The surface this nanobody covers is a helix and a neighboring loop on a restriction endonuclease PLD domain-containing protein from Gammaproteobacteria. Glutamates sit along the helix beside tyrosines and a methionine, placing negative charge next to hydrophobic surface. Every structure and outcome described here is computed, and none has been measured.

Target sequence: MDIKLTNNSKYENHLTLLSSLIESSDESILCSGWIKPEGIQAIRSAIEAALRKKAKITIISNEFHTKGSSAKIISEWPEVSHFMAKKKHGTIHSKIYYFQTNDSYDAVIGSANITQGGLSSSDELSVHLTGKVGEDIQIRIKEYLDEMQNYLQAQP

Starting nanobody: QVQLQESGGGLVQAGGSLRLSCAASGITDSNYNAAWYRQTPGKQRERIAIIRSDGDINYVDSVKGRFTISRDDAKNTMYLQMNSLIPEDTAVYYCNLFEFTGLTLTYFWGRGTQVTVSS

Computed backbone of the complex, before any changes:
Amino acid sequence: MDIKLTNNSKYENHLTLLSSLIESSDESILCSGWIKPEGIQAIRSAIEAALRKKAKITIISNEFHTKGSSAKIISEWPEVSHFMAKKKHGTIHSKIYYFQTNDSYDAVIGSANITQGGLSSSDELSVHLTGKVGEDIQIRIKEYLDEMQNYLQAQP
Amino acid sequence: QVQLQESGGGLVQAGGSLRLSCAASGITDSNYNAAWYRQTPGKQRERIAIIRSDGDINYVDSVKGRFTISRDDAKNTMYLQMNSLIPEDTAVYYCNLFEFTGLTLTYFWGRGTQVTVSS
Repeated sequence: MDIKLTNNSKYENHLTLLSSLIESSDESILCSGWIKPEGIQAIRSAIEAALRKKAKITIISNEFHTKGSSAKIISEWPEVSHFMAKKKHGTIHSKIYYFQTNDSYDAVIGSANITQGGLSSSDELSVHLTGKVGEDIQIRIKEYLDEMQNYLQAQP
Repeated sequence: QVQLQESGGGLVQAGGSLRLSCAASGITDSNYNAAWYRQTPGKQRERIAIIRSDGDINYVDSVKGRFTISRDDAKNTMYLQMNSLIPEDTAVYYCNLFEFTGLTLTYFWGRGTQVTVSS
């Protein structure tokens, strides 16, 4: 397992990192409590490139902070699974981006939402984990994301 | 407070069988997921079997076909039937329950039970 820090600098930011991971992965799970239209538009080309390769893409967010324009943009991709937490579920505040190809994974966990600020213009910090499927931390990250999806599906 | 107690571990010859049990107290419903982990000295814990609250079951390849996880919700007890044991199965086995409620993932762990498979 490899661990790096990432932030939003003039030379590297969350937008370039997440776009690259989306494009190169067979499975992407994007969990962000806030998704703004500018944020989702900034990663649109990466999402569409991944979908052309038949990658599995899941987006998880809060309904209150995503409904309207962002949800409309996401709905243009019927292949993308989109789960929105409603008020009754509670509020998602985690920012977790999980990527997998074969037996390798990447995870980006930190402060950055899918917004213009989170992806590029605000001071944000995340850890970038790289490793193998079956490592304890990978199991825990994937379990958290999978259980969140199951919970939201079971209580529409 | 949820508490877990494993039983059924011990020494067994290669090719033999053991059945592990995990009794849970403090459980109020069957919304939990249940798993077995194992750990050998100097290595990280490995999840080897899971049975979810909806009945979905998965195994790691190294135990698939030899181990069977099950649950008895009336008794709040989870089981691991281990057949065709090999020396590589020697480990401390941990019972795990977890649930996701209110956007919070909560884990409960047993103290572990030793399984030793002799050649």

Numbering runs sequentially along each chain, without an antibody scheme. The binder's third variable loop, CDR3, supplies most of the starting interface. Its Phe98, Phe100 and Leu105 lie against the helix, while Leu103 reaches the target loop from His89 to Ile92. Elsewhere, binder Arg47 and Arg52 form salt bridges with target Glu143 and Glu147, respectively. Each mutant is made from, and compared with, the best design so far: the working design.

The first mutant changes Ile50 to Val, Phe100 to Tyr and Gly102 to Pro, and is predicted to bind far worse. Ile50, in CDR2, only grazes the target, but Phe100 rests on target Tyr144, Glu147, Met148 and Tyr151, and the Gly102 backbone hydrogen-bonds to Tyr151. A buried hydroxyl or a rigid proline could disturb this arrangement, though the mutant has no reliable pose to inspect.

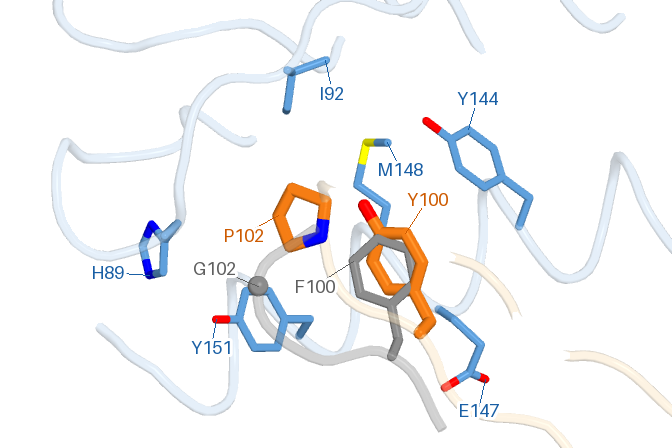
Phe100 to Tyr and Gly102 to Pro near target Tyr144, Met148 and Tyr151, with old side chains gray, new ones orange and target residues blue. Each close-up shows one of several predicted models, with close polar atoms joined by dashes; the text goes by what most predictions agree on, which may be fewer bonds.

With Phe100 to Tyr, Gly102 to Met and Leu105 to Gly, the modelled interaction gets much weaker. No convincing complex emerges. Glycine removes the side chain that leans on target Tyr144, and Tyr100 is again a suspect, though it is never tested alone.

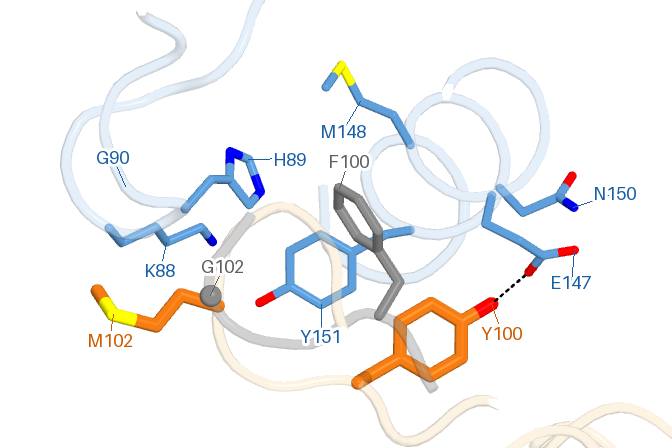
Phe100 to Tyr and Gly102 to Met near target His89, Glu147 and Tyr151.

Changing Leu103 to Phe and Tyr107 to Ser strengthens the modelled interaction, and both substitutions are kept. Phe103 retains leucine's contacts, extends to target Ala85 and Leu152, and gains a backbone hydrogen bond to Tyr144, suggesting that the ring better fills the space between loop and helix. Ser107 preserves the hydrogen bond to target Glu143.

The pose also shifts. In the binder's framework, Gln44 meets target Val133, and Arg45 reaches target Asp136 and Ile139. Binder Arg47 lets go of Ile139 and Glu143, and binder Asn33 loses its hydrogen bond to Glu147. Neither substitution can take sole credit.

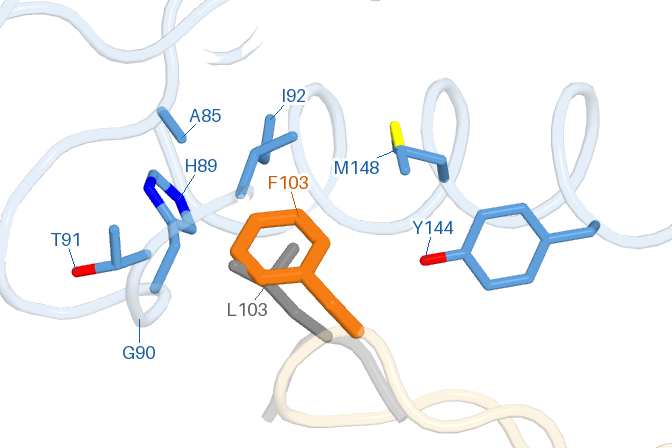
Leu103 to Phe among target Ala85, His89 to Ile92, Tyr144 and Met148.

A mutant carrying Arg52 to Lys, Leu105 to Pro and Ser107 to Val is predicted to bind much worse, and its placement is uncertain. Lysine keeps the charge but may not reproduce arginine's bridge to target Glu147. Valine lacks the hydroxyl that serine offers Glu143, and proline may bend CDR3 where it meets the helix.

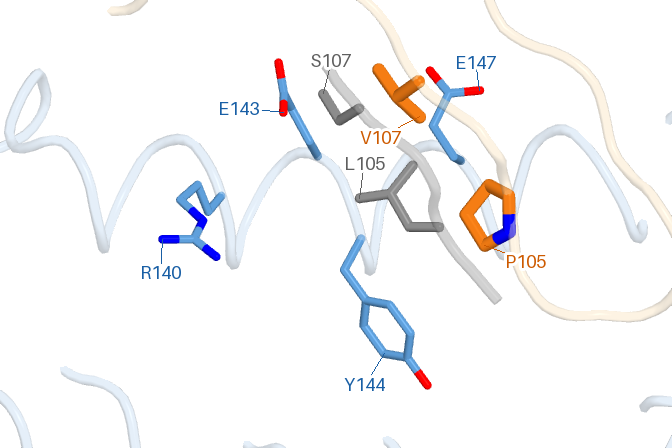
Leu105 to Pro and Ser107 to Val beside target Arg140, Glu143 and Tyr144.

Phe100 to Lys, Phe103 to Leu and Ser107 to Lys together leave the modelled interaction far weaker, without a dependable pose. Lysines might seem suited to an acidic helix, but Phe100 also covers target Tyr144, Met148 and Tyr151. Losing that ring and the one at 103 probably costs more than added charge can repay.

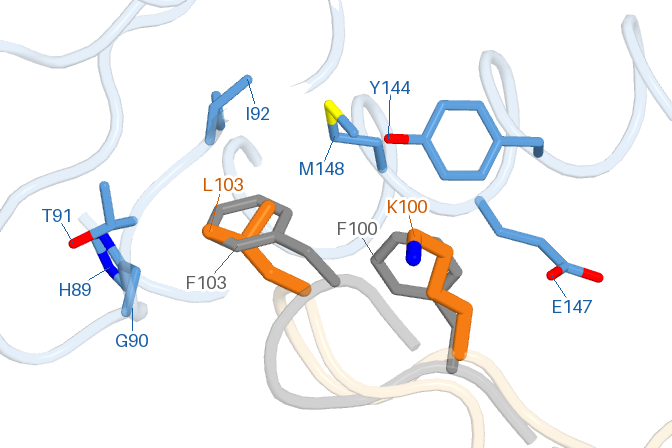
Phe103 to Leu and Phe100 to Lys near target Ile92, Tyr144, Glu147 and Met148.

Pairing Thr101 to Val with Phe103 to Leu also makes predicted binding far worse, and the binder cannot be placed reliably. Thr101 only brushes target Tyr151, so suspicion falls on the loss of the well-packed Phe103. Still, leucine is tolerated in the starting design, and valine could affect the loop's shape.

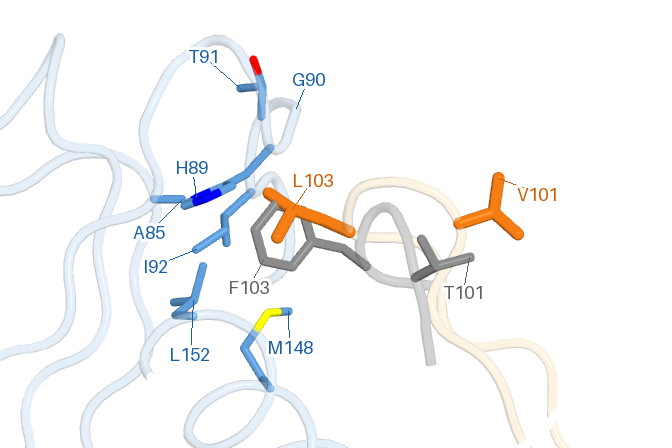
Phe103 to Leu and Thr101 to Val near target His89, Ile92, Met148 and Leu152.

Next come Ser53 to Arg, Asn58 to Lys and Gly102 to Phe. This mutant is predicted to bind better and becomes the working design. Phe102 keeps the backbone hydrogen bond to target Tyr151 and lays its ring against His89. Positions 53 and 58, in CDR2, make no lasting contact before or after, although their new positive charges may complement the acidic surface from a distance. Binder Trp109 now touches target Glu143, while binder Arg45 and Arg52 lose their salt bridges.

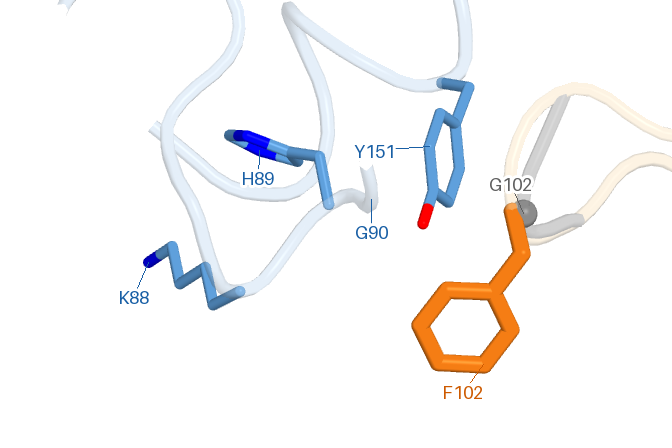
Gly102 to Phe beside target Lys88, His89, Gly90 and Tyr151.

The modelled interaction weakens sharply with Phe98 to Arg, Phe102 to Trp and Phe103 to Tyr. With no trustworthy pose, the explanation is tentative. Arginine removes the ring resting on target Glu147, tryptophan adds bulk beside His89, and tyrosine brings a hydroxyl into the close-fitting site around position 103.

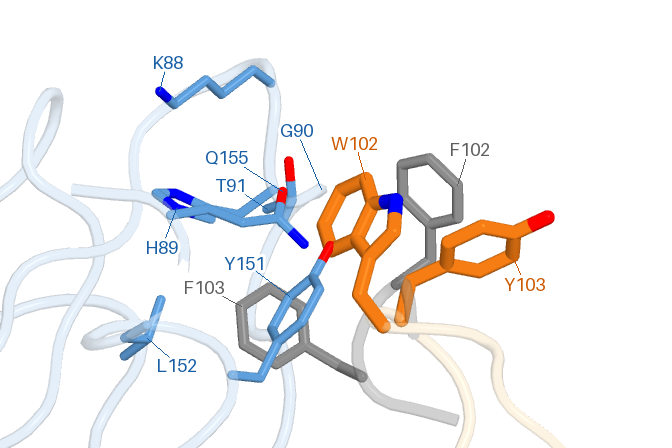
Phe102 to Trp and Phe103 to Tyr, laid onto the earlier design's pose, near target His89, Gly90, Tyr151 and Leu152.

Substituting Leu105 to Gly and Ser107 to Thr gives a mutant predicted to bind far worse, with no settled position on the target. Threonine keeps a hydroxyl, whereas glycine gives up leucine's packing against target Glu143 and Tyr144 and loosens the backbone. That makes glycine the likelier cause, consistent with the earlier mutant containing it.

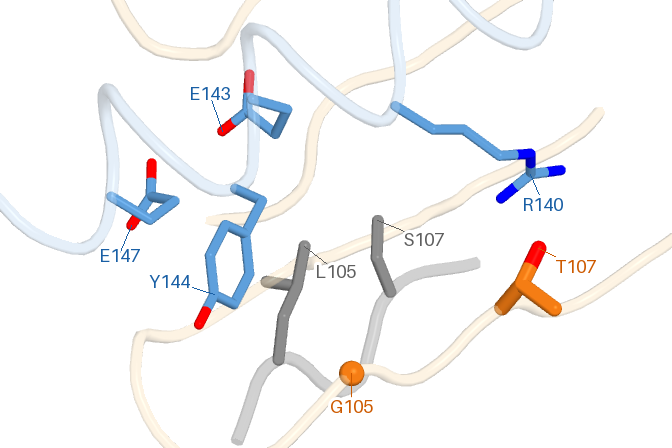
Leu105 to Gly and Ser107 to Thr beside target Arg140, Glu143, Tyr144 and Glu147.

With Glu99 to Arg, Thr106 to Phe and Ser107 to Phe, the modelled interaction gets stronger, and all three are carried forward. Phe107 trades serine's hydrogen bond for packing against target Ile139, Arg140 and Glu143. Even charged side chains have carbon stems on which a ring can rest. Positions 99 and 106 have no persistent target contact in either form, so any contribution is presumably through overall charge or loop shape.

In the framework, Tyr37 now meets target Ile139, and Gln44 adds target Lys132 and Gly134. Meanwhile, binder Arg45 leaves Ile139, binder Arg47 loses a bridge to Glu147, and binder Phe102 comes off His89.

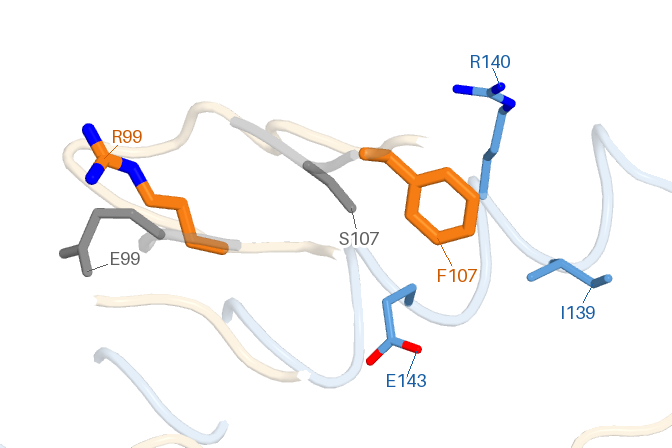
Ser107 to Phe and Glu99 to Arg, with target Ile139, Arg140 and Glu143.

Arg52 to Pro, Phe103 to Glu and Phe107 to Tyr make predicted binding much worse and yield no credible complex. Arg52 again bridges to target Glu147 in the working design, which proline cannot do. Glutamate at 103 would put a charge against target Ile92, Met148 and Leu152, probably a costly mismatch. Any effect of Tyr107 is hidden among these changes.

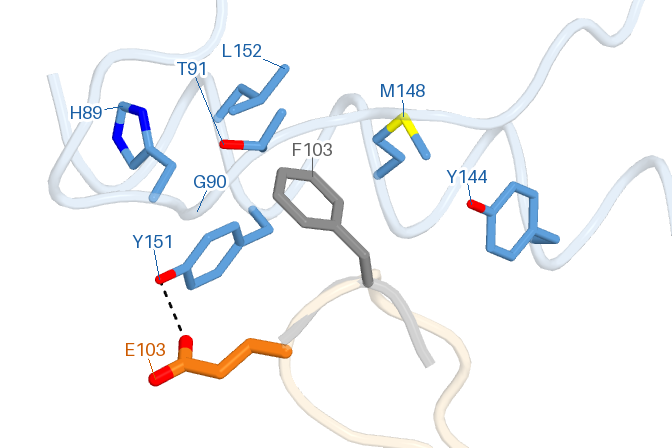
Phe103 to Glu among target His89, Tyr144, Met148, Tyr151 and Leu152.

The combination of Phe98 to Tyr, Phe103 to Tyr and Leu105 to Met is predicted to bind far worse. Tyr98 gains a hydrogen bond to target Glu143, but Tyr103 merely skims Gly90, and Met105 makes no stable contact. Binder Phe102 settles against the target loop, Phe100 slides from target Met148 and Tyr151 toward Glu143, and Arg52 loses its bridge. A plausible reading is that the site around 103 cannot accommodate the hydroxyl, and the new contacts do not repay the lost packing.

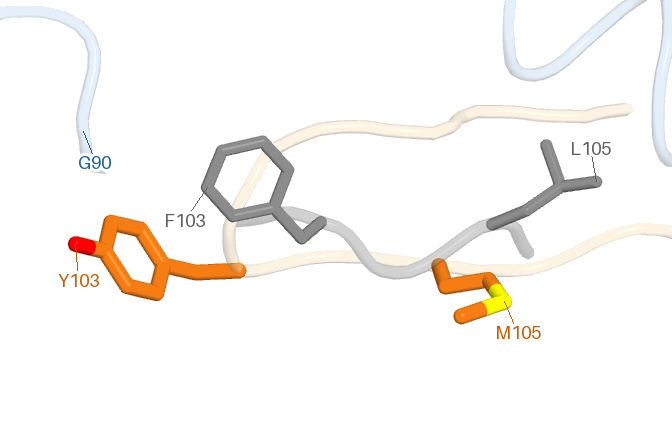
Phe103 to Tyr and Leu105 to Met with target Gly90, the old binder laid onto the new pose.

Thr28 to Ser and Ala34 to Val leave predicted binding about the same, so the working design stays as it is. Neither CDR1 position steadily touches the target before or after, and the loss of binder Gln44's contact with target Val133 appears to matter little.

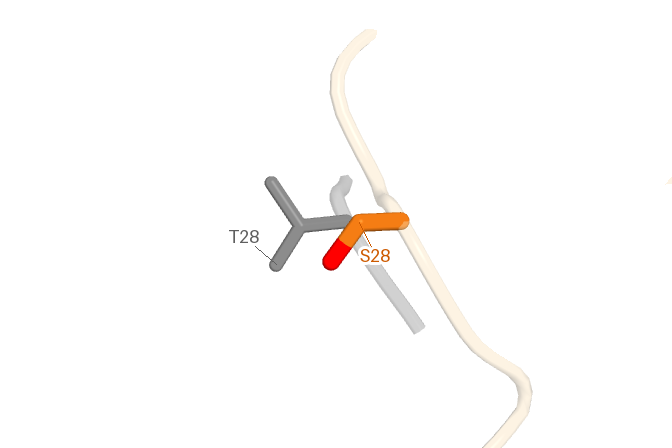
Thr28 to Ser, with no target residue near enough to be drawn.

After Arg52 to Ser, Phe102 to Tyr and Phe107 to Ser, the modelled interaction is much weaker, and the pose is unresolved. Phe102 hardly touches target Tyr151, so the serines are the likelier culprits: one removes the bridge to Glu147, the other the ring against Ile139 and Arg140. Ser107 serves in earlier working designs, however, so it may not explain the drop alone.

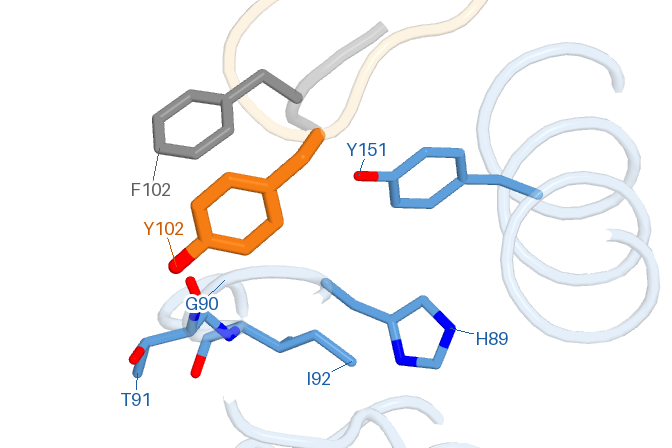
Phe102 to Tyr, laid onto the earlier design's pose, near target His89 to Ile92 and Tyr151.

A mutant with Thr101 to Val, Phe102 to Gly and Phe103 to Leu is predicted to bind far worse, again without a reliable placement. Positions 101 and 102 offer little direct contact, which points toward Phe103's packing between the target's loop and helix. Yet Gly102 and Leu103 both occur in the starting design, so contacts alone do not explain the size of the loss.

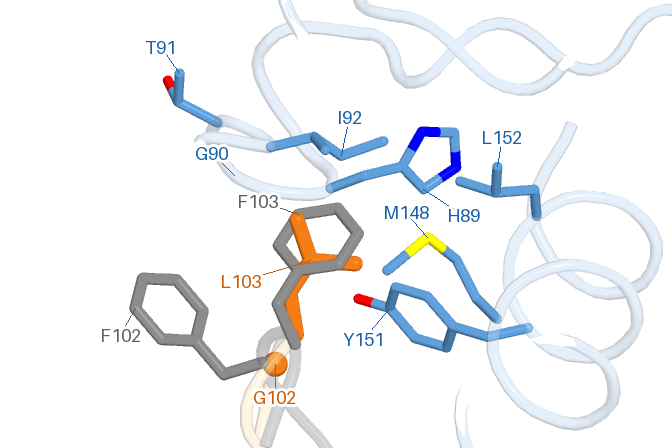
Phe103 to Leu and Phe102 to Gly near target His89, Ile92, Met148 and Tyr151.

The best design overall carries Ser53 to Arg, Asn58 to Lys, Glu99 to Arg, Gly102 to Phe, Leu103 to Phe, Thr106 to Phe and Tyr107 to Phe. It is predicted to bind far better than the starting nanobody, with a confidently modelled interface.

Final sequence: QVQLQESGGGLVQAGGSLRLSCAASGITDSNYNAAWYRQTPGKQRERIAIIRRDGDIKYVDSVKGRFTISRDDAKNTMYLQMNSLIPEDTAVYYCNLFRFTFFTLFFFWGRGTQVTVSS

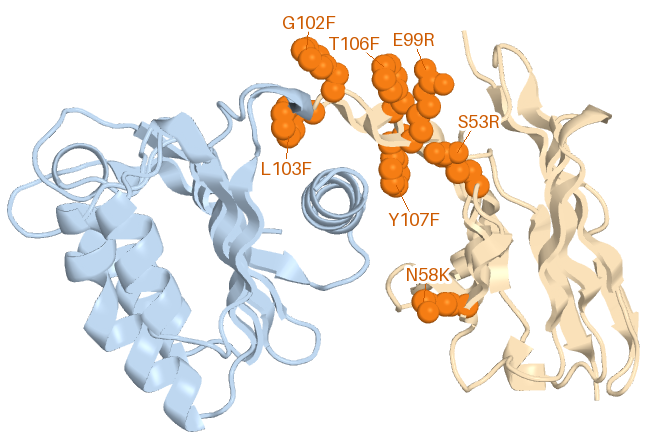
The whole final complex, with the target pale blue, the binder pale orange and side chains that differ from the start as orange spheres.

For this target, the predictions favor a hydrophobic, ring-rich CDR3 with positive charge nearby. Binder Phe103 fits between the target's loop and helix, while Phe98, Phe100, Leu105 and Phe107 cover the helix from Ile139 to Tyr151. Binder Arg47 and Arg52 pair with target Glu143 and Glu147, and framework Tyr37, Gln44 and Trp109 extend the interface across target Lys132 to Ile139. The new residues at binder positions 53, 58, 99, 102 and 106 accompany improvements but make little or no final contact, so their individual value is uncertain.

The predictions disfavor combinations that put polar or charged groups at 98, 100 or 103, shrink Phe103, or replace Leu105 or Arg52. Because substitutions always come in groups here, these are patterns and not isolated effects. They favor keeping the packed rings nonpolar, leucine against the helix, and arginines within reach of the target's glutamates.